Student: The target is a glutaredoxin domain-containing protein from Chlamydomonadales.

Target sequence: MATHAVSWTRQAFSAASRLPARAAPRKLVVRTMASTTKADAIKATVADNKVVVYSKTHCPYCTRVKGLFTELKVPHKVLELDTMGAEGAEFQDALQPMTGRRTVPQVFVGGKFIGGCDDTMALHSAGKLKTVLGEVGISI

Starting minibinder: SIEKIINFAYKVEKQLNVIQDYIEFIKERRERFERGLKQGRIDIDTLLDIVMYLGYLRNAIRELARIIIDFLNQ

This is the structural model for those sequences.
């Protein structure tokens, strides 16, 4: 049952089991640095690229949103998380507190999260995707 | 051979991850739909997403079965 497919993050302490003095320093620091490092990598990537799509190769909605940007001739950086082994899952874990979602696709324009496939298509249908892309210098 | 068994286990693991991703997506949409219902809203588009992903899930399960059958027929 994968309703919270991330039960492997352990955690009976689903909330806040931090703790105690003894083992915490090194294990916590390593965990914190790894999570912070992926969050920092995400922040750098979305700052360095006008349009970024966090994706998986088997994800139909990921394919659809990438197809939209390709059709509109919008340059976009794609990170296919399923091709990265455990690192891909670490990216998903880092994305969740940043955007409120763990699932892909996750689309960023100008460093701002604009949503998934449905959000991006809704913006496009309303003519608002043109405006959002224009703010970062992309004409469609 | 041992190599065939390891390759089979890898293929099964990858396909299970695909299945898990579809389940996670369906769960997120179900929760979204349920929140809308509590607000008096029936979000047909979210229901259609769920139905579509159930089809993808079915196909992913069939692919897992194919992987297993192919290994057993070697």
């Amino acid at each position: 049952m994968a309703t919270h497919a991330v039960s492997w993050t352990r955690q009976a302490f689903s909330a806040a089991s931090r703790l105690p003095a003894r083992a915490a320093p090194r294990k916590l620091v390593v965990r914190t640095m790894a999570s912070t490092t992926k969050a920092d990598a995400i922040k750098a990537t979305v700052a360095d690229n006008k349009v970024v799509v966090y994706s998986k190769t088997h994800c139909p909605y990921c394919t659809r949103v990438k197809g939209l940007f390709t059709e509109l001739k919008v340059p976009h950086k794609v990170l296919e998380l399923d091709t990265m082994g455990a690192e891909g899952a670490e990216f998903q874990d880092a994305l969740q507190p940043m955007t409120g979602r763990r699932t892909v696709p996750q689309v960023f324009v100008g460093g701002k999260f604009i949503g998934g496939c449905d959000d991006t298509m809704a913006l496009h249908s309303a003519g608002k995707l043109k405006t959002v892309l224009g703010e970062v210098g992309i004409s469609i | 051979s041992i190599e065939k068994i390891i390759n089979f286990a890898y293929k099964v693991e990858k396909q299970l991850n695909v299945i898990q991703d579809y389940i996670e997506f369906i769960k997120e949409r179900r929760e979204r739909f349920e929140r809308g219902l509590k607000q008096g809203r029936i979000d047909i588009d979210t229901l259609l997403d769920i139905v579509m992903y159930l089809g993808y899930l079915r196909n992913a399960i069939r692919e897992l079965a194919r992987i297993i059958i192919d290994f057993l027929n070697q």

Tutor: Every structure and outcome here is a computed prediction rather than a measurement.

Student: What does F25L do to the binder?

Tutor: It ranks lower, so the start remains the baseline. F25, on the binder's first helix, rests against target Y61. With leucine, the binder cannot be placed reliably, suggesting that the aromatic ring helps seat this version.

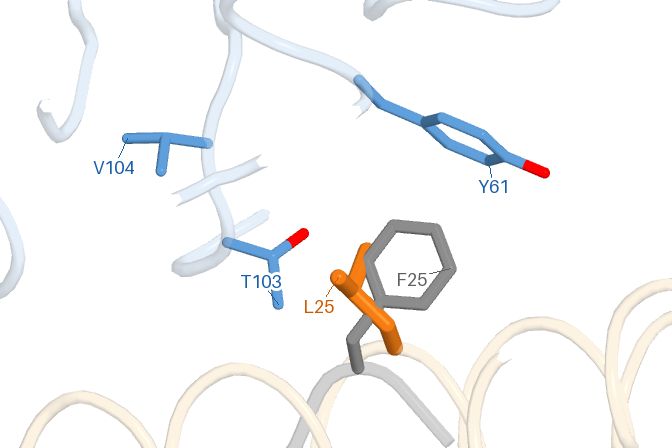
F25L near target Y61, T103 and V104, with the old side chain gray, the new orange and target residues blue. Only one of the repeated predictions is pictured each time, with dashes for its possible hydrogen bonds; the text goes by what most predictions agree on, which may be fewer bonds.

Student: What about V18I, E24D and K27P together?

Tutor: That is a predicted loss. In the baseline's first helix, V18 touches target H58, E24 forms a salt bridge with target R102 and touches T103, and K27 has no lasting partner. The variant's placement is uncertain. Proline may disrupt the helix, but its effect isn't isolated.

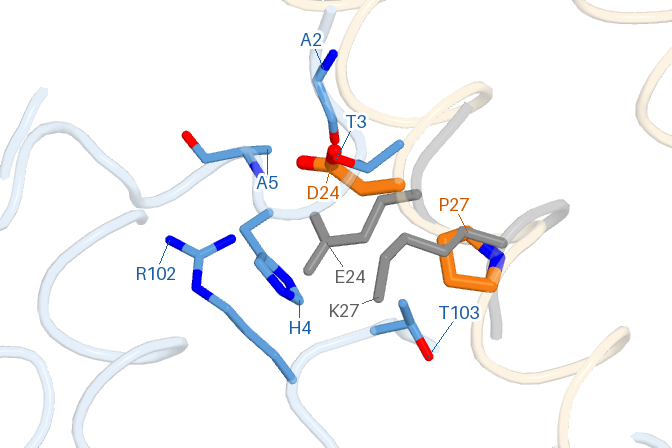
E24D and K27P, overlaid on the earlier pose, with target A2 to A5, R102 and T103.

Student: And Y22A?

Tutor: The calculation disfavors it. Binder Y22, on the first helix, hydrogen-bonds to the backbone of target H58 and lies against H58 and P60. Alanine has neither the hydroxyl nor the ring, which may be why no dependable complex emerges.

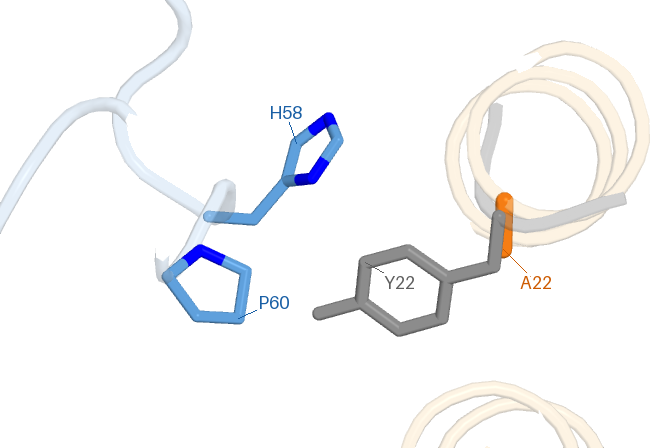
Y22A beside target H58 and P60.

Student: How does Y53L, on the second helix, fare?

Tutor: It brings a large predicted gain and becomes the baseline. Tyrosine touches target P60 and Y61, whereas leucine touches only Y61. Binder F25 now reaches target C59, and binder R29 meets Y61. Binder E24 loses target R102 and T103, while binder R32 is no longer near the like-charged target R101. The smaller side chain probably lets the helices settle differently.

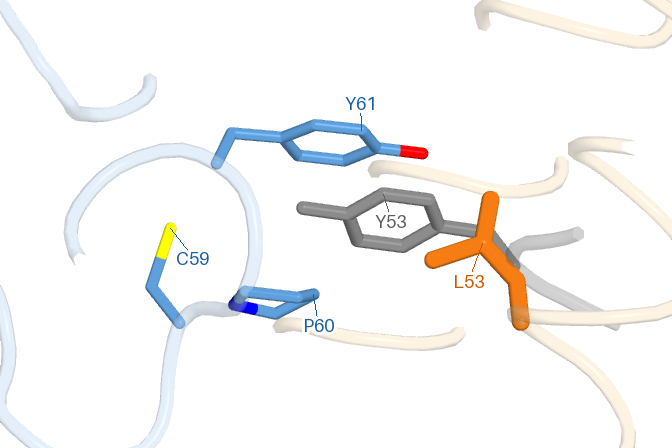
Y53L with target C59, P60 and Y61.

Student: What happens with its neighbor, M52Q?

Tutor: It ranks lower. Methionine lies against target Y61, while glutamine finds no regular partner. Binder D49 also loses its hydrogen bond and packing with Y61, which seems to outweigh a new hydrogen bond from binder E28 to target T103.

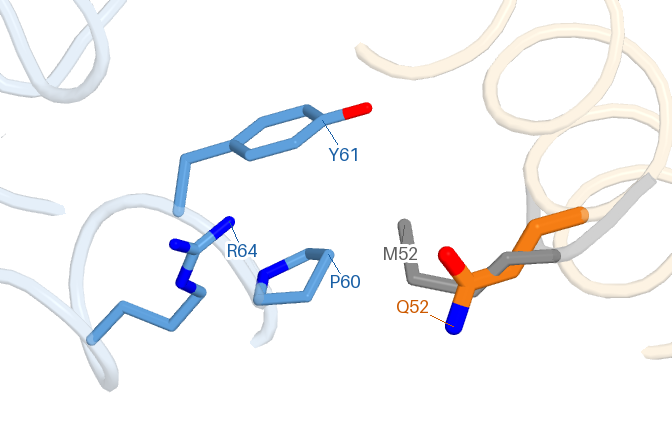
M52Q with target P60, Y61 and R64.

Student: Does R32K, on the first helix, matter?

Tutor: It is favored by the calculation and joins the baseline. Lysine keeps arginine's salt bridge to D118, on a target helix, and binder E28 gains a hydrogen bond and packing with target T103. Perhaps the shorter side chain satisfies D118 while letting E28 reach that loop.

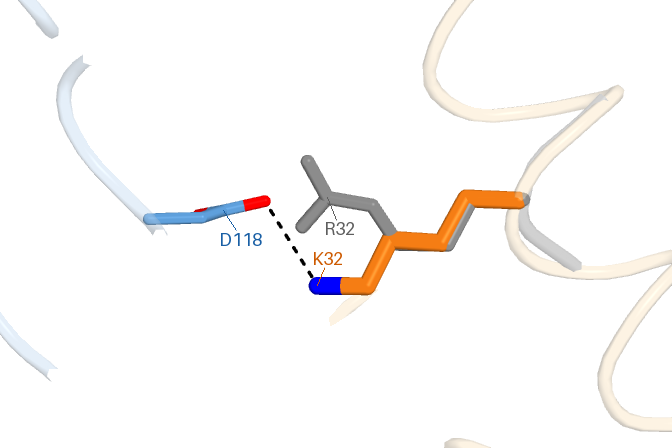
R32K and target D118, with the old binder overlaid on the new pose.

Student: What comes of L16Y, F25V and E28S?

Tutor: A large predicted loss. In the first helix, position 16 stays off the target, valine at 25 keeps target Y61 but loses C59, and serine at 28 gives up target T103. New links from binder E24 to target R102 and binder R29 to target Y61 don't compensate. Shortening two interface side chains is a plausible cause, though their shares are unknown.

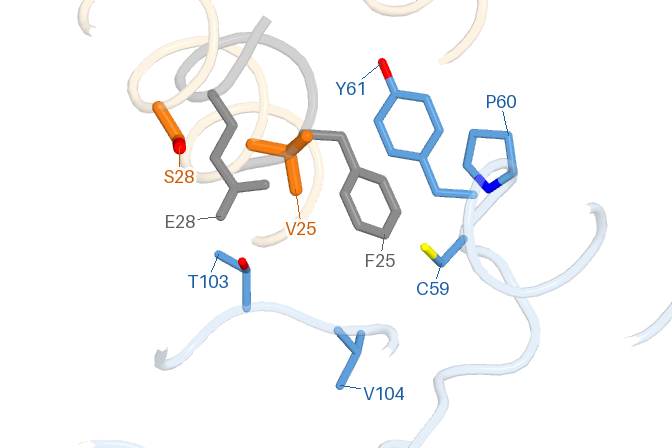
F25V and E28S with target C59, Y61 and T103.

Student: And reversing a charge with E63K?

Tutor: The ranking is essentially unchanged, and the baseline keeps E63. Neither side chain at this second-helix position holds a contact with the target.

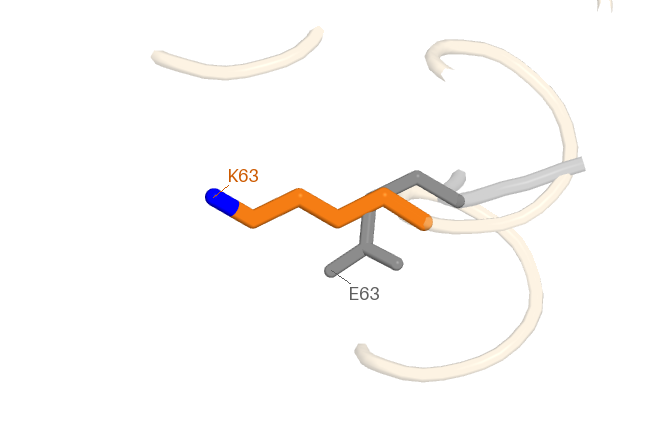
E63K, with no target residue near enough to draw.

Student: How about Y22I, R29V and K32L?

Tutor: That step is strongly disfavored, and the binder's placement becomes unreliable. It removes the tyrosine that hydrogen-bonds to target H58, along with both positive residues that pair with target D118, one of which, R29, also leans on target Y61. Nonpolar replacements cannot make those polar bonds, although no single substitution can be blamed.

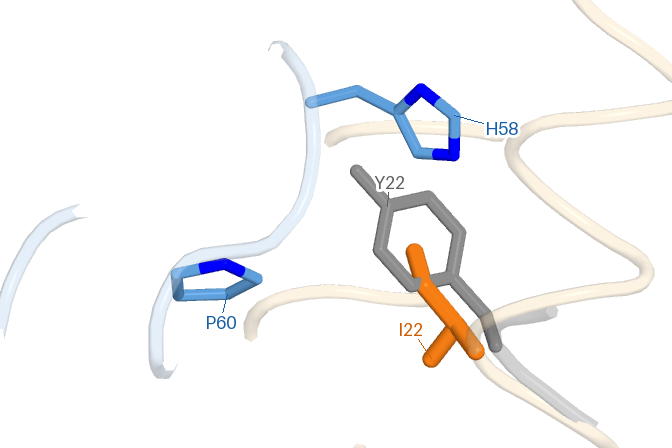
Y22I beside target H58 and P60.

Student: What do L16F, F25I and R29K do?

Tutor: They rank about level with the baseline and aren't kept. Binder position 16 again has no steady partner. Isoleucine retains target Y61 without C59, and lysine preserves arginine's contacts with target Y61 and D118. Binder D49 comes near the like-charged D118. In this combination, position 25 manages without a ring.

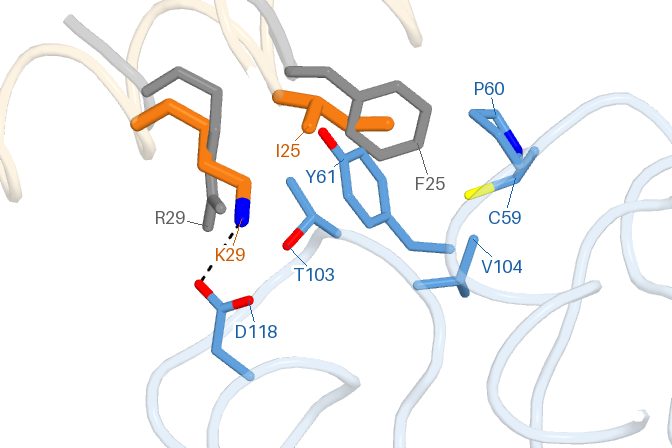
F25I and R29K with target C59, Y61 and D118.

Student: What about D21T alone?

Tutor: It ranks far lower. Binder D21, on the first helix, forms a salt bridge with target K56 and a hydrogen bond with H58, both loop residues. Threonine hydrogen-bonds to K56 and still touches H58, but loses the charge pairing and the H58 bond. Those appear to matter more than the contacts gained elsewhere with target R102, V104 and Y61.

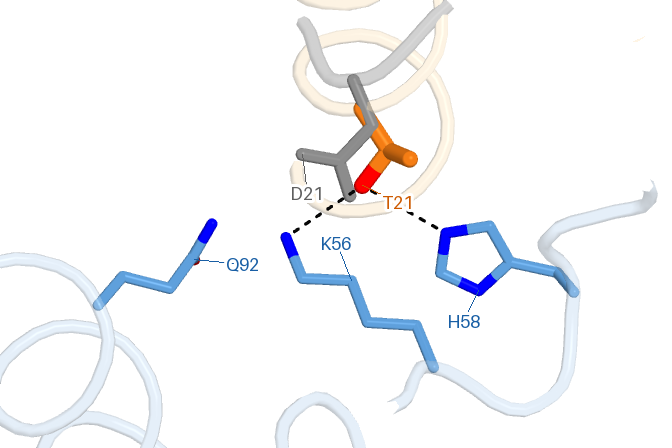
D21T with target K56, H58 and Q92.

Student: And E24F, F25L and K32H?

Tutor: Together they give a predicted loss. Position 24 lets go of target T103, position 25 loses target C59, and histidine at 32 makes no salt bridge with target D118. Binder E28 also stops resting against T103. Histidine is mostly neutral, so it probably suits D118 poorly, but the effects are entangled.

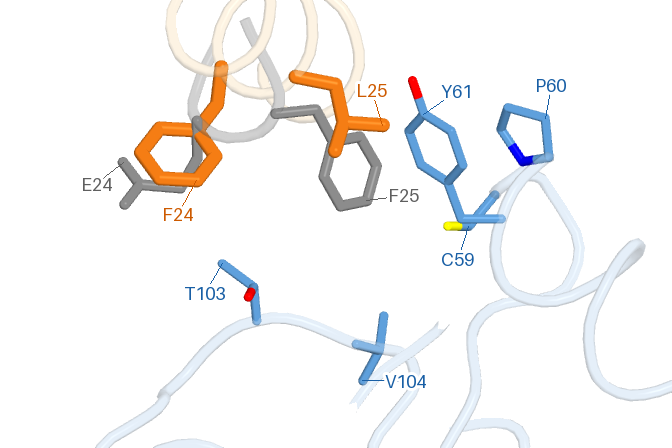
F25L and E24F with target C59, Y61 and T103.

Student: What if F25L comes with R29K and M52E?

Tutor: There is little predicted change, so the baseline stands. Leucine touches target Y61 and T103, and lysine keeps target Y61 and D118. Position 52 trades packing against target P60 for a salt bridge with target R64. Meanwhile, binder D49 loses its own bridge to R64 and nears D118, and binder D21 and Y22 lose packing against target H58. These shifts may roughly cancel.

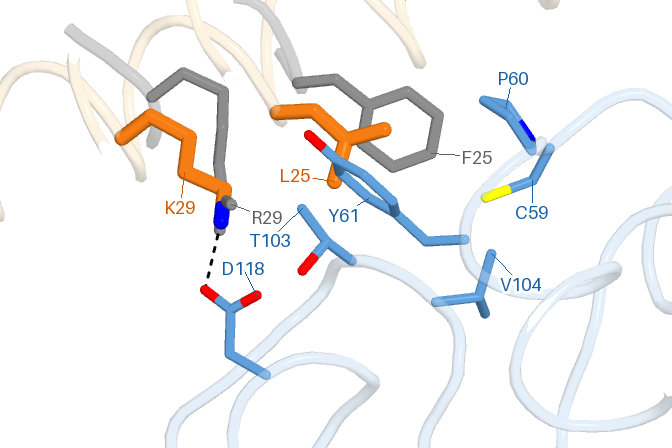
F25L and R29K with target Y61, T103 and D118.

Student: How does L53V compare?

Tutor: Valine ranks lower. Both side chains touch target Y61, so the contacts don't explain the difference. Valine's shorter reach or weaker preference for helices might contribute.

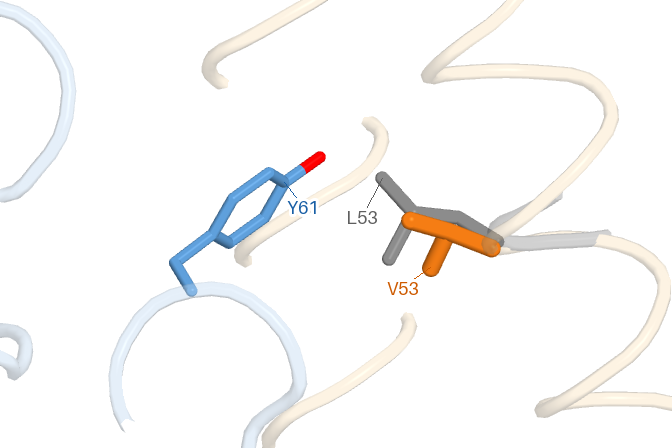
L53V and target Y61, with the old binder overlaid on the new pose.

Student: What about Y10E, E24D and Y56N?

Tutor: This step is a predicted gain, and all three enter the baseline. On the first helix, position 10 has no stable target contact either way, and shortening residue 24 leaves it just grazing target T103. On the second, asparagine at 56 only brushes target P60, where tyrosine rests against it. These lighter contacts don't account for the gain, and no substitution earns individual credit.

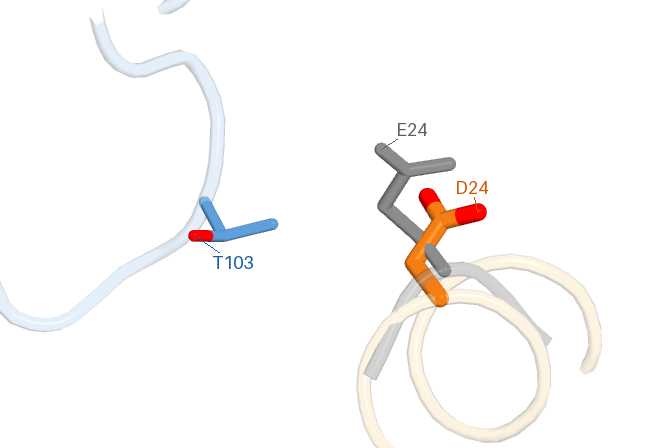
E24D beside target T103.

Student: And D49H?

Tutor: It is disfavored by the calculation. Binder D49, on the second helix, touches and hydrogen-bonds to target Y61 and forms a salt bridge with target R64. Histidine hardly meets either, suggesting that a small acidic side chain suits this target helix.

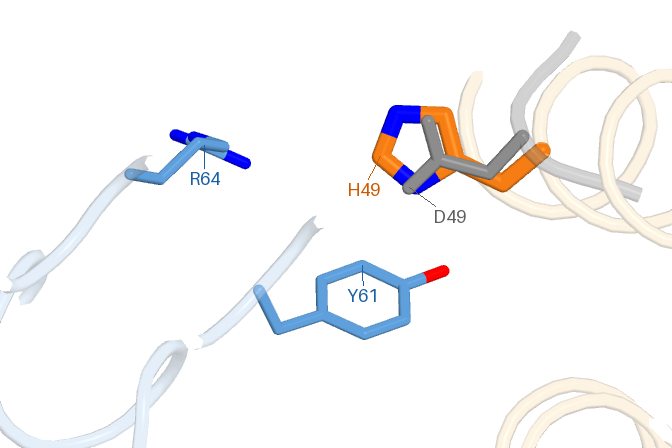
D49H with target Y61 and R64.

Student: Which design ranks highest overall?

Tutor: The one carrying Y10E, E24D, R32K, Y53L and Y56N. It ranks far higher than the start, and its interface is confidently predicted.

Its sequence: SIEKIINFAEKVEKQLNVIQDYIDFIKERREKFERGLKQGRIDIDTLLDIVMLLGNLRNAIRELARIIIDFLNQ

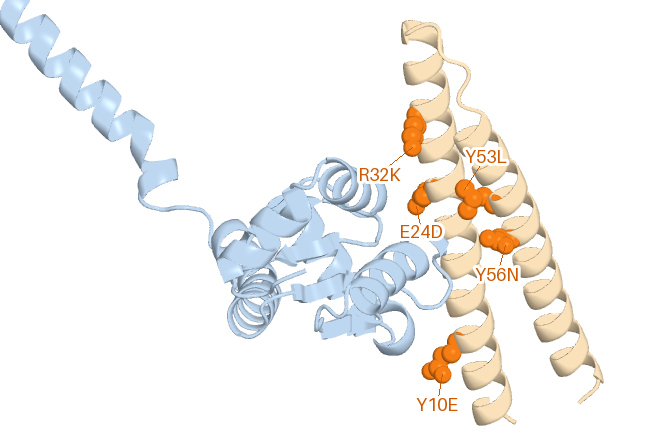
The final complex, target pale blue and binder pale orange, with side chains that differ from the start as orange spheres.

Student: So what does this target want from a binder?

Tutor: On the binder's first helix, the predictions favor aspartate at 21 and tyrosine at 22 against the target's K56 and H58 loop, with V18 packing alongside. They also favor glutamate at 28 for target T103, and positive side chains at 29 and 32 for target D118, preferably lysine at 32. Position 25 suits a sizable hydrophobic residue against target Y61. Phenylalanine is the safest choice, as isoleucine and leucine hold level only in combinations that include R29K.

On the second helix, they favor aspartate at 49 for target Y61 and R64, methionine over glutamine at 52, and leucine over tyrosine or valine at 53. They argue against removing the charge at 21 or 49 or trimming Y22. Less certainly, since these come in combinations, they also argue against stripping D118 of its positive partners or putting proline in the first helix.